How does an antibody grip a surface where greasy helix side chains sit among acids and bases? It has to cover the first kind while finding partners for any charges it takes out of water. That is the problem posed by our target, a cyclic-phosphate processing Receiver domain-containing protein from Planctomycetaceae.

Target sequence: MRIYVDDERRAPTGWQQVRRPQEAIEFLKIGAVRELSLGNDARGTGDEVLRWIQEAVSTCDFDPPVIVVHTVNPAARNRLTNGIRTIQLMTECCCGAD

Starting antibody Fv: VH: QVQLKQSGPGLVAPSQSLSITCTVSGFDFTDYGFSWVRQPPGKGLEWLGVIGPMGAQLYNSALKSRLTISKDNSKSQVFLKMNSLQSEDTARYYCASTGYYYNIMKYWGQGTSVTVSA VL: DVLMTQSPLSLPVSLGDQASISCRSSQSNLSPNAQKYLEWYLQKPGQSPKLLIYKNSNRASGVPNRFSGSGSGTDFTLKISRVEAEDLGVYYCFQTFEDPETFGGGTKLEIK

A model of the two together, with the target as the first chain:
Amino acid sequence: MRIYVDDERRAPTGWQQVRRPQEAIEFLKIGAVRELSLGNDARGTGDEVLRWIQEAVSTCDFDPPVIVVHTVNPAARNRLTNGIRTIQLMTECCCGAD
Amino acid sequence: QVQLKQSGPGLVAPSQSLSITCTVSGFDFTDYGFSWVRQPPGKGLEWLGVIGPMGAQLYNSALKSRLTISKDNSKSQVFLKMNSLQSEDTARYYCASTGYYYNIMKYWGQGTSVTVSA
Amino acid sequence: DVLMTQSPLSLPVSLGDQASISCRSSQSNLSPNAQKYLEWYLQKPGQSPKLLIYKNSNRASGVPNRFSGSGSGTDFTLKISRVEAEDLGVYYCFQTFEDPETFGGGTKLEIK
């Protein structure tokens, strides 16, 4: 499935909208998410989802989805993009730890 | 030892509803999701949907209007309800557990044979 | 919907033969990671399906190393290096990349 994390903006066709971090994390736990698009909200929902993914990747048992950012807010975009880069580096370490 | 034991009716009249129960033992029920799959006689497998550990659901879009997947954590049970059954819904219905972190079907129930006939 | 086309529909073999089963996706423009979401199941007569391969090439627990999965893009293959009697049954590929998740039509592995 393709998940769009936003509490105001409507998800594009073919994407499931979620407004709470637990809604996304539940499907991530069972490996059902293929793409994840992060918006900005006042509660930091995207950041909470990324923290969960970072913890899951640290086990070297979780394959993260493709993660993109759809917010245009410069501070949020930079913060979320940096979180995505961290996840990418952690995932590479698991593959390289062979 | 992980077991998924299925129960439910074997014969259903057209236009009626189907209800199947999958009772799970041998692991922490609340840590995993559960999928449903059906197989018409002599035919292949069709994925119906999945319920996540906290109850969020994903359905086969072709059947979504007629399907409900639910669970009862206190009884370690997963339920499939399907409405408006027709002869094309005659099949063996399976429940299966997901893997941890992987959308696979690791442990399977024995299946429930359902016949839709007038 | 993504159609998963398996070939052959029936594969007669002698014990000890190598067997090769093909699975092809109808969607020609899959993402680079689509192969991570390709699985193989075996259903023996009168039994529930059983997971053999996940993530295209990973053997499930207890699956012998004579089973191997490979492929990329739209084309995937399951190989059995030496068929044993316990390998007989119907093999299904399964994709979980696109909604709805879909099985292939099945390939029956049977004795000549």
């Amino acid at each position: 499935m393709r998940i769009y994390v936003d509490d105001e903006r409507r998800a594009p066709t073919g994407w499931q909208q979620v407004r709470r971090p637990q809604e996304a994390i539940e499907f991530l736990k069972i490996g059902a998410v293929r793409e994840l698009s992060l918006g900005n909200d006042a509660r930091g929902t995207g950041d909470e989802v990324l923290r969960w993914i970072q913890e899951a990747v640290s086990t070297c048992d979780f394959d993260p989805p493709v993660i993109v950012v759809h917010t245009v807010n410069p501070a949020a975009r930079n913060r979320l993009t940096n979180g995505i880069r961290t996840i990418q580096l952690m995932t590479e370490c698991c593959c390289g730890a062979d | 030892q992980v077991q998924l034991k299925q129960s439910g009716p074997g014969l259903v009249a057209p236009s009626q509803s189907l209800s199947i129960t999958c009772t799970v033992s041998g692991f922490d029920f609340t840590d995993y999701g559960f999928s449903w799959v059906r197989q018409p006689p002599g035919k292949g497998l069709e994925w119906l949907g999945v319920i996540g550990p906290m109850g969020a659901q994903l359905y086969n879009s072709a059947l979504k209007s007629r399907l409900t997947i639910s669970k009862d954590n206190s009884k370690s049970q997963v339920f499939l309800k399907m409405n408006s059954l027709q002869s094309e819904d005659t099949a063996r219905y399976y429940c299966a557990s997901t893997g941890y972190y992987y959308n696979i079907m690791k442990y399977w129930g024995q299946g429930t044979s359902v016949t839709v006939s007038a | 919907d993504v159609l998963m086309t398996q070939s052959p529909l029936s594969l007669p073999v002698s014990l000890g033969d190598q067997a090769s089963i093909s699975c092809r996706s109808s969607q020609s423009n899959l993402s680079p990671n689509a192969q991570k979401y390709l699985e193989w199941y075996l259903q023996k007569p009168g039994q529930s399906p059983k997971l053999l391969i996940y993530k295209n090439s990973n053997r499930a627990s207890g699956v012998p190393n004579r089973f191997s999965g490979s492929g990329s893009g739209t084309d995937f293959t399951l190989k059995i290096s030496r068929v044993e009697a316990e390998d007989l049954g119907v093999y299904y590929c399964f994709q979980t990349f696109e909604d709805p998740e879909t099985f292939g039509g099945g390939t029956k592995l049977e004795i000549k």

Every structure and binding effect here is computed, not measured. H: and L: mark the binder's heavy and light chains, and target residues have no prefix. Numbering is sequential along each chain, with no antibody scheme applied. Swaps carry forward only when their variant becomes the running best.

## Variant 1

Q: H:Y101 shares a backbone hydrogen bond with K29 and lies against K29, W52, A56, D61 and F62. L:T96 hydrogen-bonds to R34. Do H:Y101R and L:T96S leave binding better or worse than at the start?

A: Worse, by prediction. Serine holds R34, but arginine touches only D61, and the pose shifts, pulling H:P53 and H:L58 off the target. Losing the aromatic ring is the likelier cause.

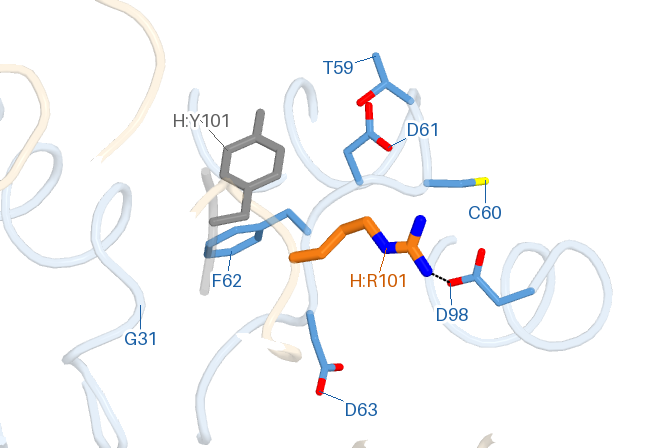
H:Y101R near D61 and F62, with the old side chain gray, the new one orange and target residues blue. Here and below, any dashes link polar atoms that lie close in one sampled model; the text counts only contacts that most of the models share.

## Variant 2

Q: In CDR-H2, H:M54 rests on Q22 and E26, its backbone bonded to E26, and H:L58 touches M1. Should we expect H:M54A with H:L58N to change binding?

A: Yes, predicted binding improves, making this the running best. Alanine gives up Q22 but keeps E26, and asparagine still meets M1. Neither large hydrophobic side chain seems needed, though the contacts don't explain the gain.

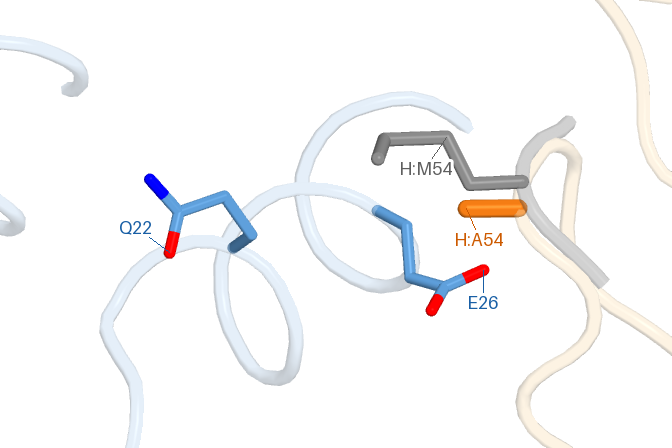
H:M54A beside Q22 and E26.

## Variant 3

Q: H:A56 sits against E26 and F27, its backbone bonded to E26. H:Y102 hydrogen-bonds to the D61 backbone. How does H:A56L with H:Y102K stack up against the running best?

A: Far behind in predicted binding, with no reliable pose to inspect. Leucine may crowd the helix, but either swap could be responsible.

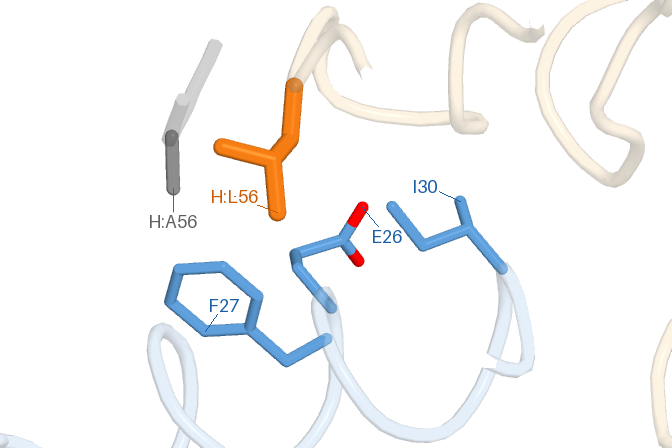
H:A56L with E26, F27 and I30.

## Variant 4

Q: H:A56M lengthens that alanine facing E26 and F27, and H:G99Y replaces a CDR-H3 glycine grazing I30. Is binding better or worse?

A: Far worse, as computed, and the antibody cannot be placed with confidence. Both swaps add bulk where there is probably little room.

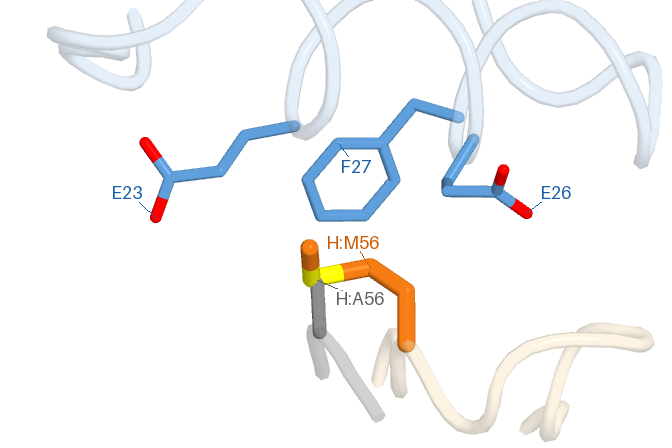
H:A56M near E23, E26 and F27.

## Variant 5

Q: H:A56E puts an acid at the E26 and F27 contact, while L:D99G removes a side chain resting on M1. Should we expect binding to stay intact?

A: No, it is predicted to fall sharply, and the pose is uncertain. Glutamate could both crowd and repel E26.

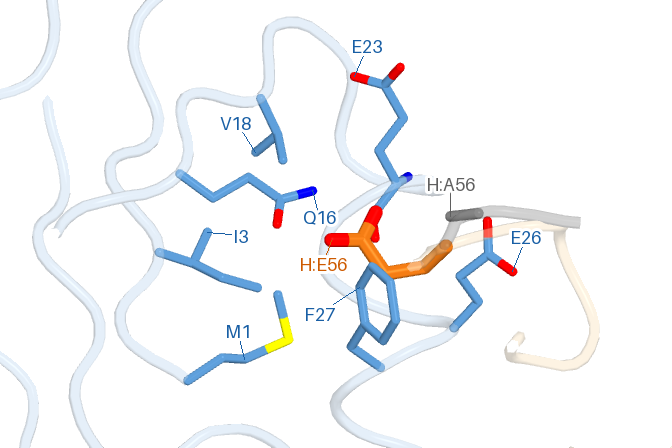
H:A56E laid onto the earlier pose, near E23, E26 and F27.

## Variant 6

Q: H:V50 brushes F27 and I30, and H:Y100 brushes K29. Where does H:V50M with H:Y100D stand against the running best?

A: Far behind on modelled binding. Without a dependable pose we can only guess: methionine may not fit, or the loop may need its tyrosine.

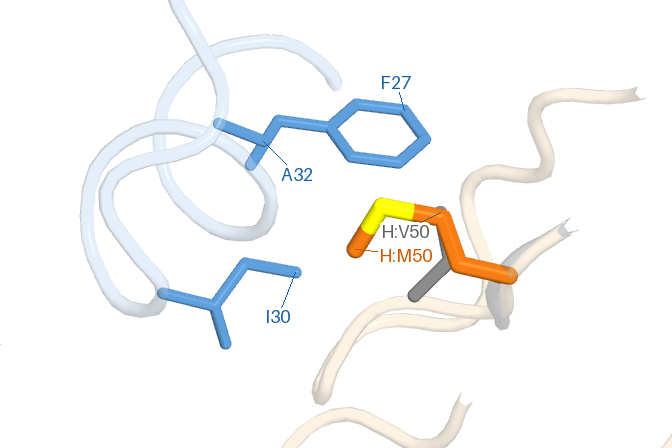
H:V50M laid onto the earlier pose, with F27, I30 and A32.

## Variant 7

Q: H:T98 leans on I30, and H:Y101 covers the patch around W52 and F62. Do H:T98S and H:Y101F leave binding better or worse?

A: Worse, in the prediction. Phenylalanine keeps tyrosine's contacts, whereas serine loses I30. That suggests threonine's methyl group matters, although tyrosine's hydroxyl may count too.

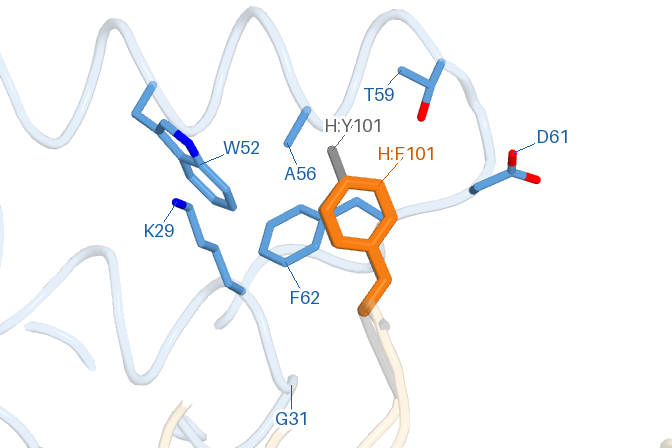
H:Y101F among K29, W52, D61 and F62.

## Variant 8

Q: Take H:A56L, facing E26 and F27, and H:Y102K, facing D61, and add L:P32R at a CDR-L1 position with no lasting contact. Should we expect a change from the running best?

A: Yes, a large predicted loss, without a trustworthy pose. The arginine does not rescue the pair from variant 3.

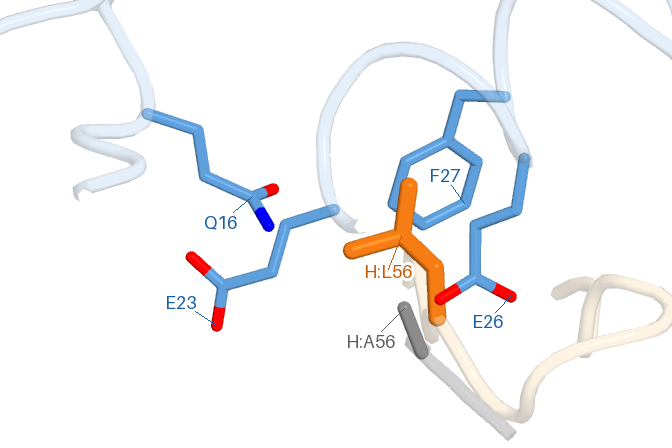
H:A56L laid onto the earlier pose, beside Q16, E23, E26 and F27.

## Variant 9

Q: H:G52 skims E26 and I30, and L:K55 forms a salt bridge with D63. How does H:G52N with L:K55R compare?

A: Far behind in computed binding, with its placement unresolved. Since arginine keeps the positive charge, suspicion falls more on asparagine crowding the helix.

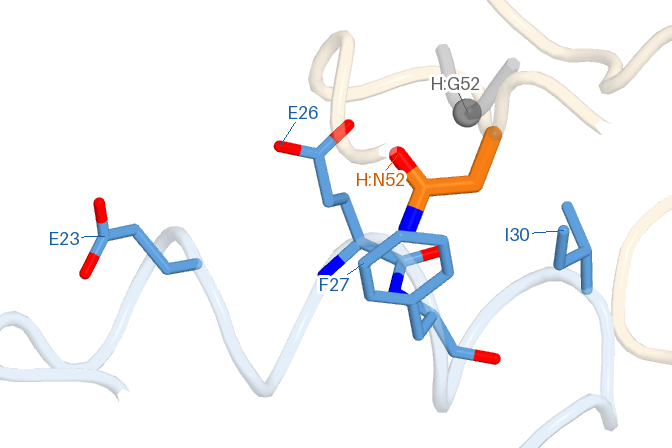
H:G52N laid onto the earlier pose, near E26, F27 and I30.

## Variant 10

Q: H:N103 bonds backbone to backbone with I30 and lies on G31 and A32. Combine H:N103Y with H:A56E, beside E26, and H:Y101N, on the W52 patch. Is binding better or worse?

A: Predicted to be far worse, and no credible pose emerges. Three well-engaged positions change together, so we cannot apportion the loss.

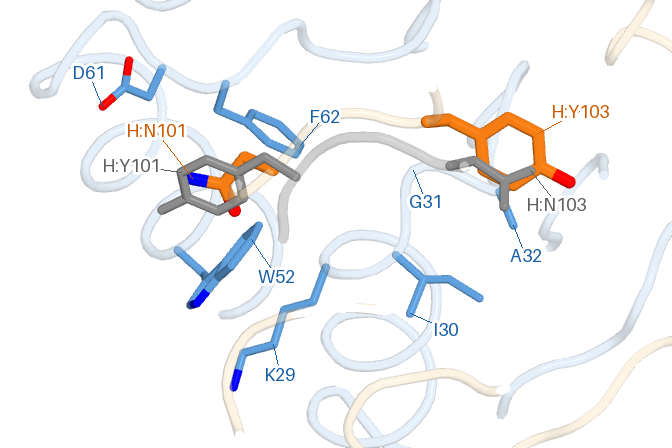
H:Y101N and H:N103Y with I30, G31, A32, W52 and F62.

## Variant 11

Q: H:A56T adds a branch next to E26 and F27, while L:N58H alters a residue with no stable contact. Should we expect binding to hold?

A: No, modelled binding drops steeply. Threonine still touches E26 and F27, but its backbone bond to E26 disappears, as does that of H:G55. H:P53 also loses E26, and H:T98 loses I30, though H:Y102 gains packing on D61. Even modest bulk seems to pry CDR-H2 from the acid.

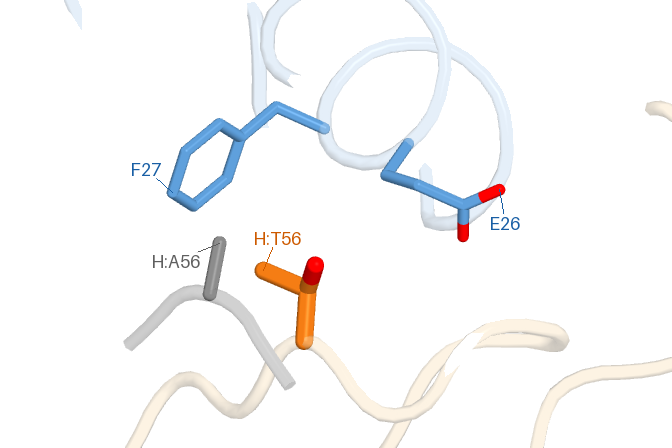
H:A56T beside E26 and F27.

## Variant 12

Q: H:A56 meets E26 and F27, and L:F97 only grazes R34. How does H:A56N with L:F97Y stack up?

A: Far behind, by prediction, with no settled pose. Greasy, acidic and neutral polar replacements of H:A56 all accompany large losses, which points to size.

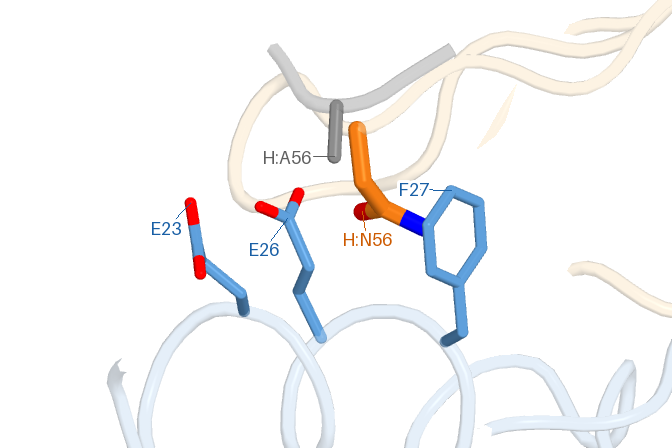
H:A56N laid onto the earlier pose, with E23, E26 and F27.

## Variant 13

Q: H:Y101N, H:Y102Q and H:N103Q rewrite the CDR-H3 stretch touching K29 through A32, W52, D61 and F62. Is binding better or worse?

A: Far worse, as modelled, and the pose is unreliable. Polar amides probably cannot replace a ring's broad packing against W52 and F62.

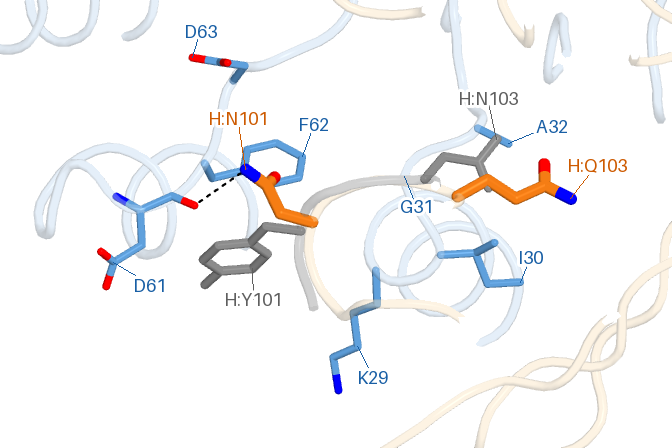
H:Y101N and H:N103Q near K29, I30, G31, D61 and F62.

## Variant 14

Q: H:G33 and H:G99 both lightly touch I30, and L:D99 rests on M1. Should we expect H:G33D, H:G99A and L:D99E to change binding?

A: Yes, predicted binding is much poorer, with no clear pose. Burying an acid beside hydrophobic I30 is one plausible cost.

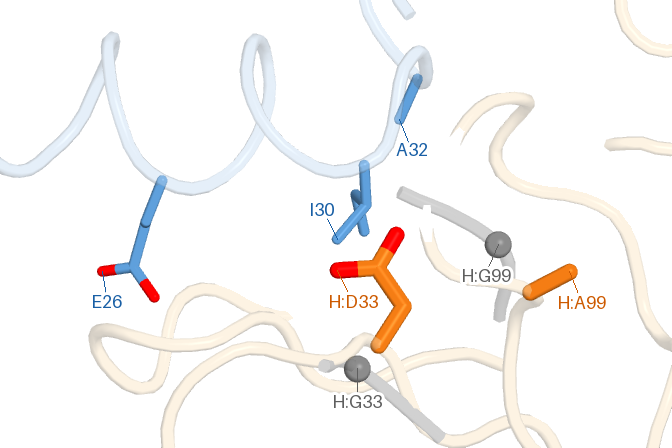
H:G33D and H:G99A laid onto the earlier pose, with E26, I30 and A32.

## Variant 15

Q: H:Q57 skims Q16 and F27, H:Y102 bonds to the D61 backbone, and L:F97 grazes R34. How does the variant with H:Q57T, H:Y102K and L:F97L compare?

A: Ahead in predicted binding, so it becomes the running best. Lysine forms a salt bridge with D61, while the other two contacts stay faint. The charge pairing is the likeliest contributor, which also suggests H:A56L is the trouble in variants 3 and 8.

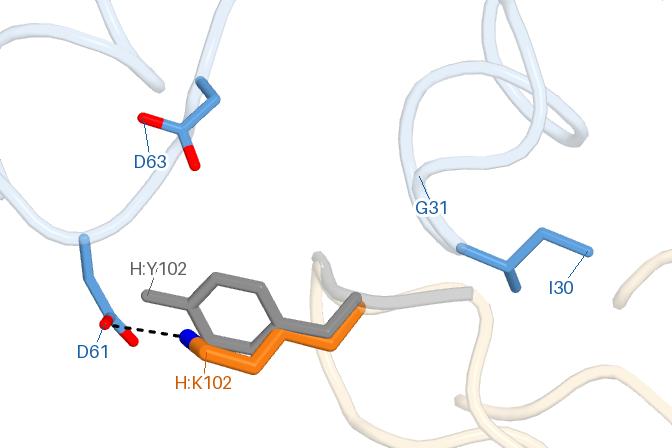
H:Y102K near D61 and D63.

## Variant 16

Q: H:G52 now brushes E26 and F27, and L:P32 has no lasting contact. Do H:G52A and L:P32R leave binding better or worse?

A: Better, as computed, and both carry forward. Alanine nestles against E26 and F27, although H:P53 and H:A56 stop packing against E26. Arginine finds no steady partner. A methyl group may fill a gap too small for the asparagine of variant 9.

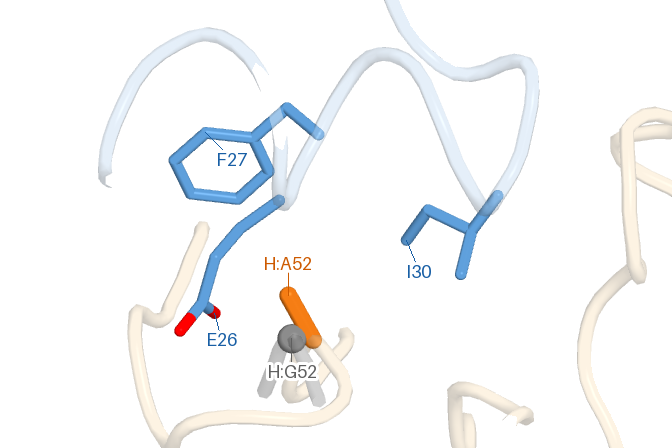
H:G52A with E26, F27 and I30.

## Variant 17

Q: H:G99 skims K29 and I30, while H:Y101 bonds to the K29 backbone and covers W52, A56, D61 and F62. Should we expect H:G99S with H:Y101W to leave binding intact?

A: No, it is predicted to weaken. Tryptophan keeps those contacts and adds a backbone bond to G31, serine grazes I30, and H:Y100 settles against K29. The contacts don't explain this loss.

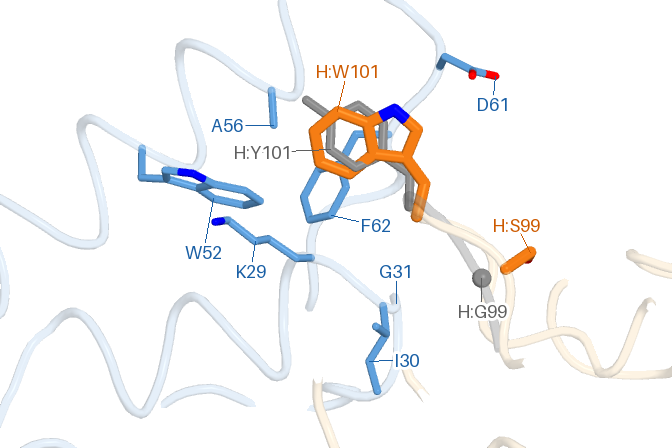
H:Y101W and H:G99S among K29, I30, G31, W52 and F62.

## What this target wants

The overall best is variant 16, predicted to bind far better than the start, with a confidently modelled interface. It carries H:G52A, H:M54A, H:Q57T, H:L58N, H:Y102K, L:P32R and L:F97L.

Final sequence: VH: QVQLKQSGPGLVAPSQSLSITCTVSGFDFTDYGFSWVRQPPGKGLEWLGVIAPAGATNYNSALKSRLTISKDNSKSQVFLKMNSLQSEDTARYYCASTGYYKNIMKYWGQGTSVTVSA VL: DVLMTQSPLSLPVSLGDQASISCRSSQSNLSRNAQKYLEWYLQKPGQSPKLLIYKNSNRASGVPNRFSGSGSGTDFTLKISRVEAEDLGVYYCFQTLEDPETFGGGTKLEIK

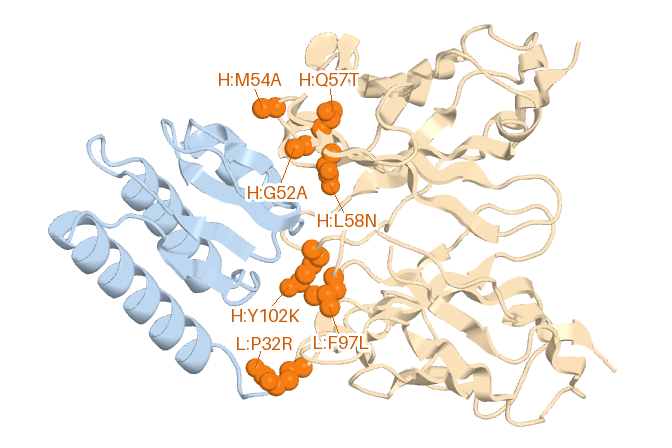
The final complex, with the target pale blue, the binder pale orange and side chains that differ from the start as orange spheres.

The predictions favor a compact CDR-H2 that offers E26 the backbone of H:A54, H:G55 and H:A56, with the methyl groups of H:A52 and H:A56 against F27. H:P53 and H:T98 cover I30. In CDR-H3, they favor H:Y101 on the W52 and F62 patch, with its backbone and that of H:N103 bonded to K29 and I30, respectively.

Around this core they favor complementary polar groups: H:K102 with D61 and D63, L:K55 with D63, L:E98 with R2, and L:T96 hydrogen-bonded to R34.

They argue against anything larger than alanine at H:A56, asparagine in place of H:A52, and replacing H:G99 or H:Y101, even when the tyrosine gives way to another aromatic. Because no swap is tested alone against the running best, each preference remains an inference.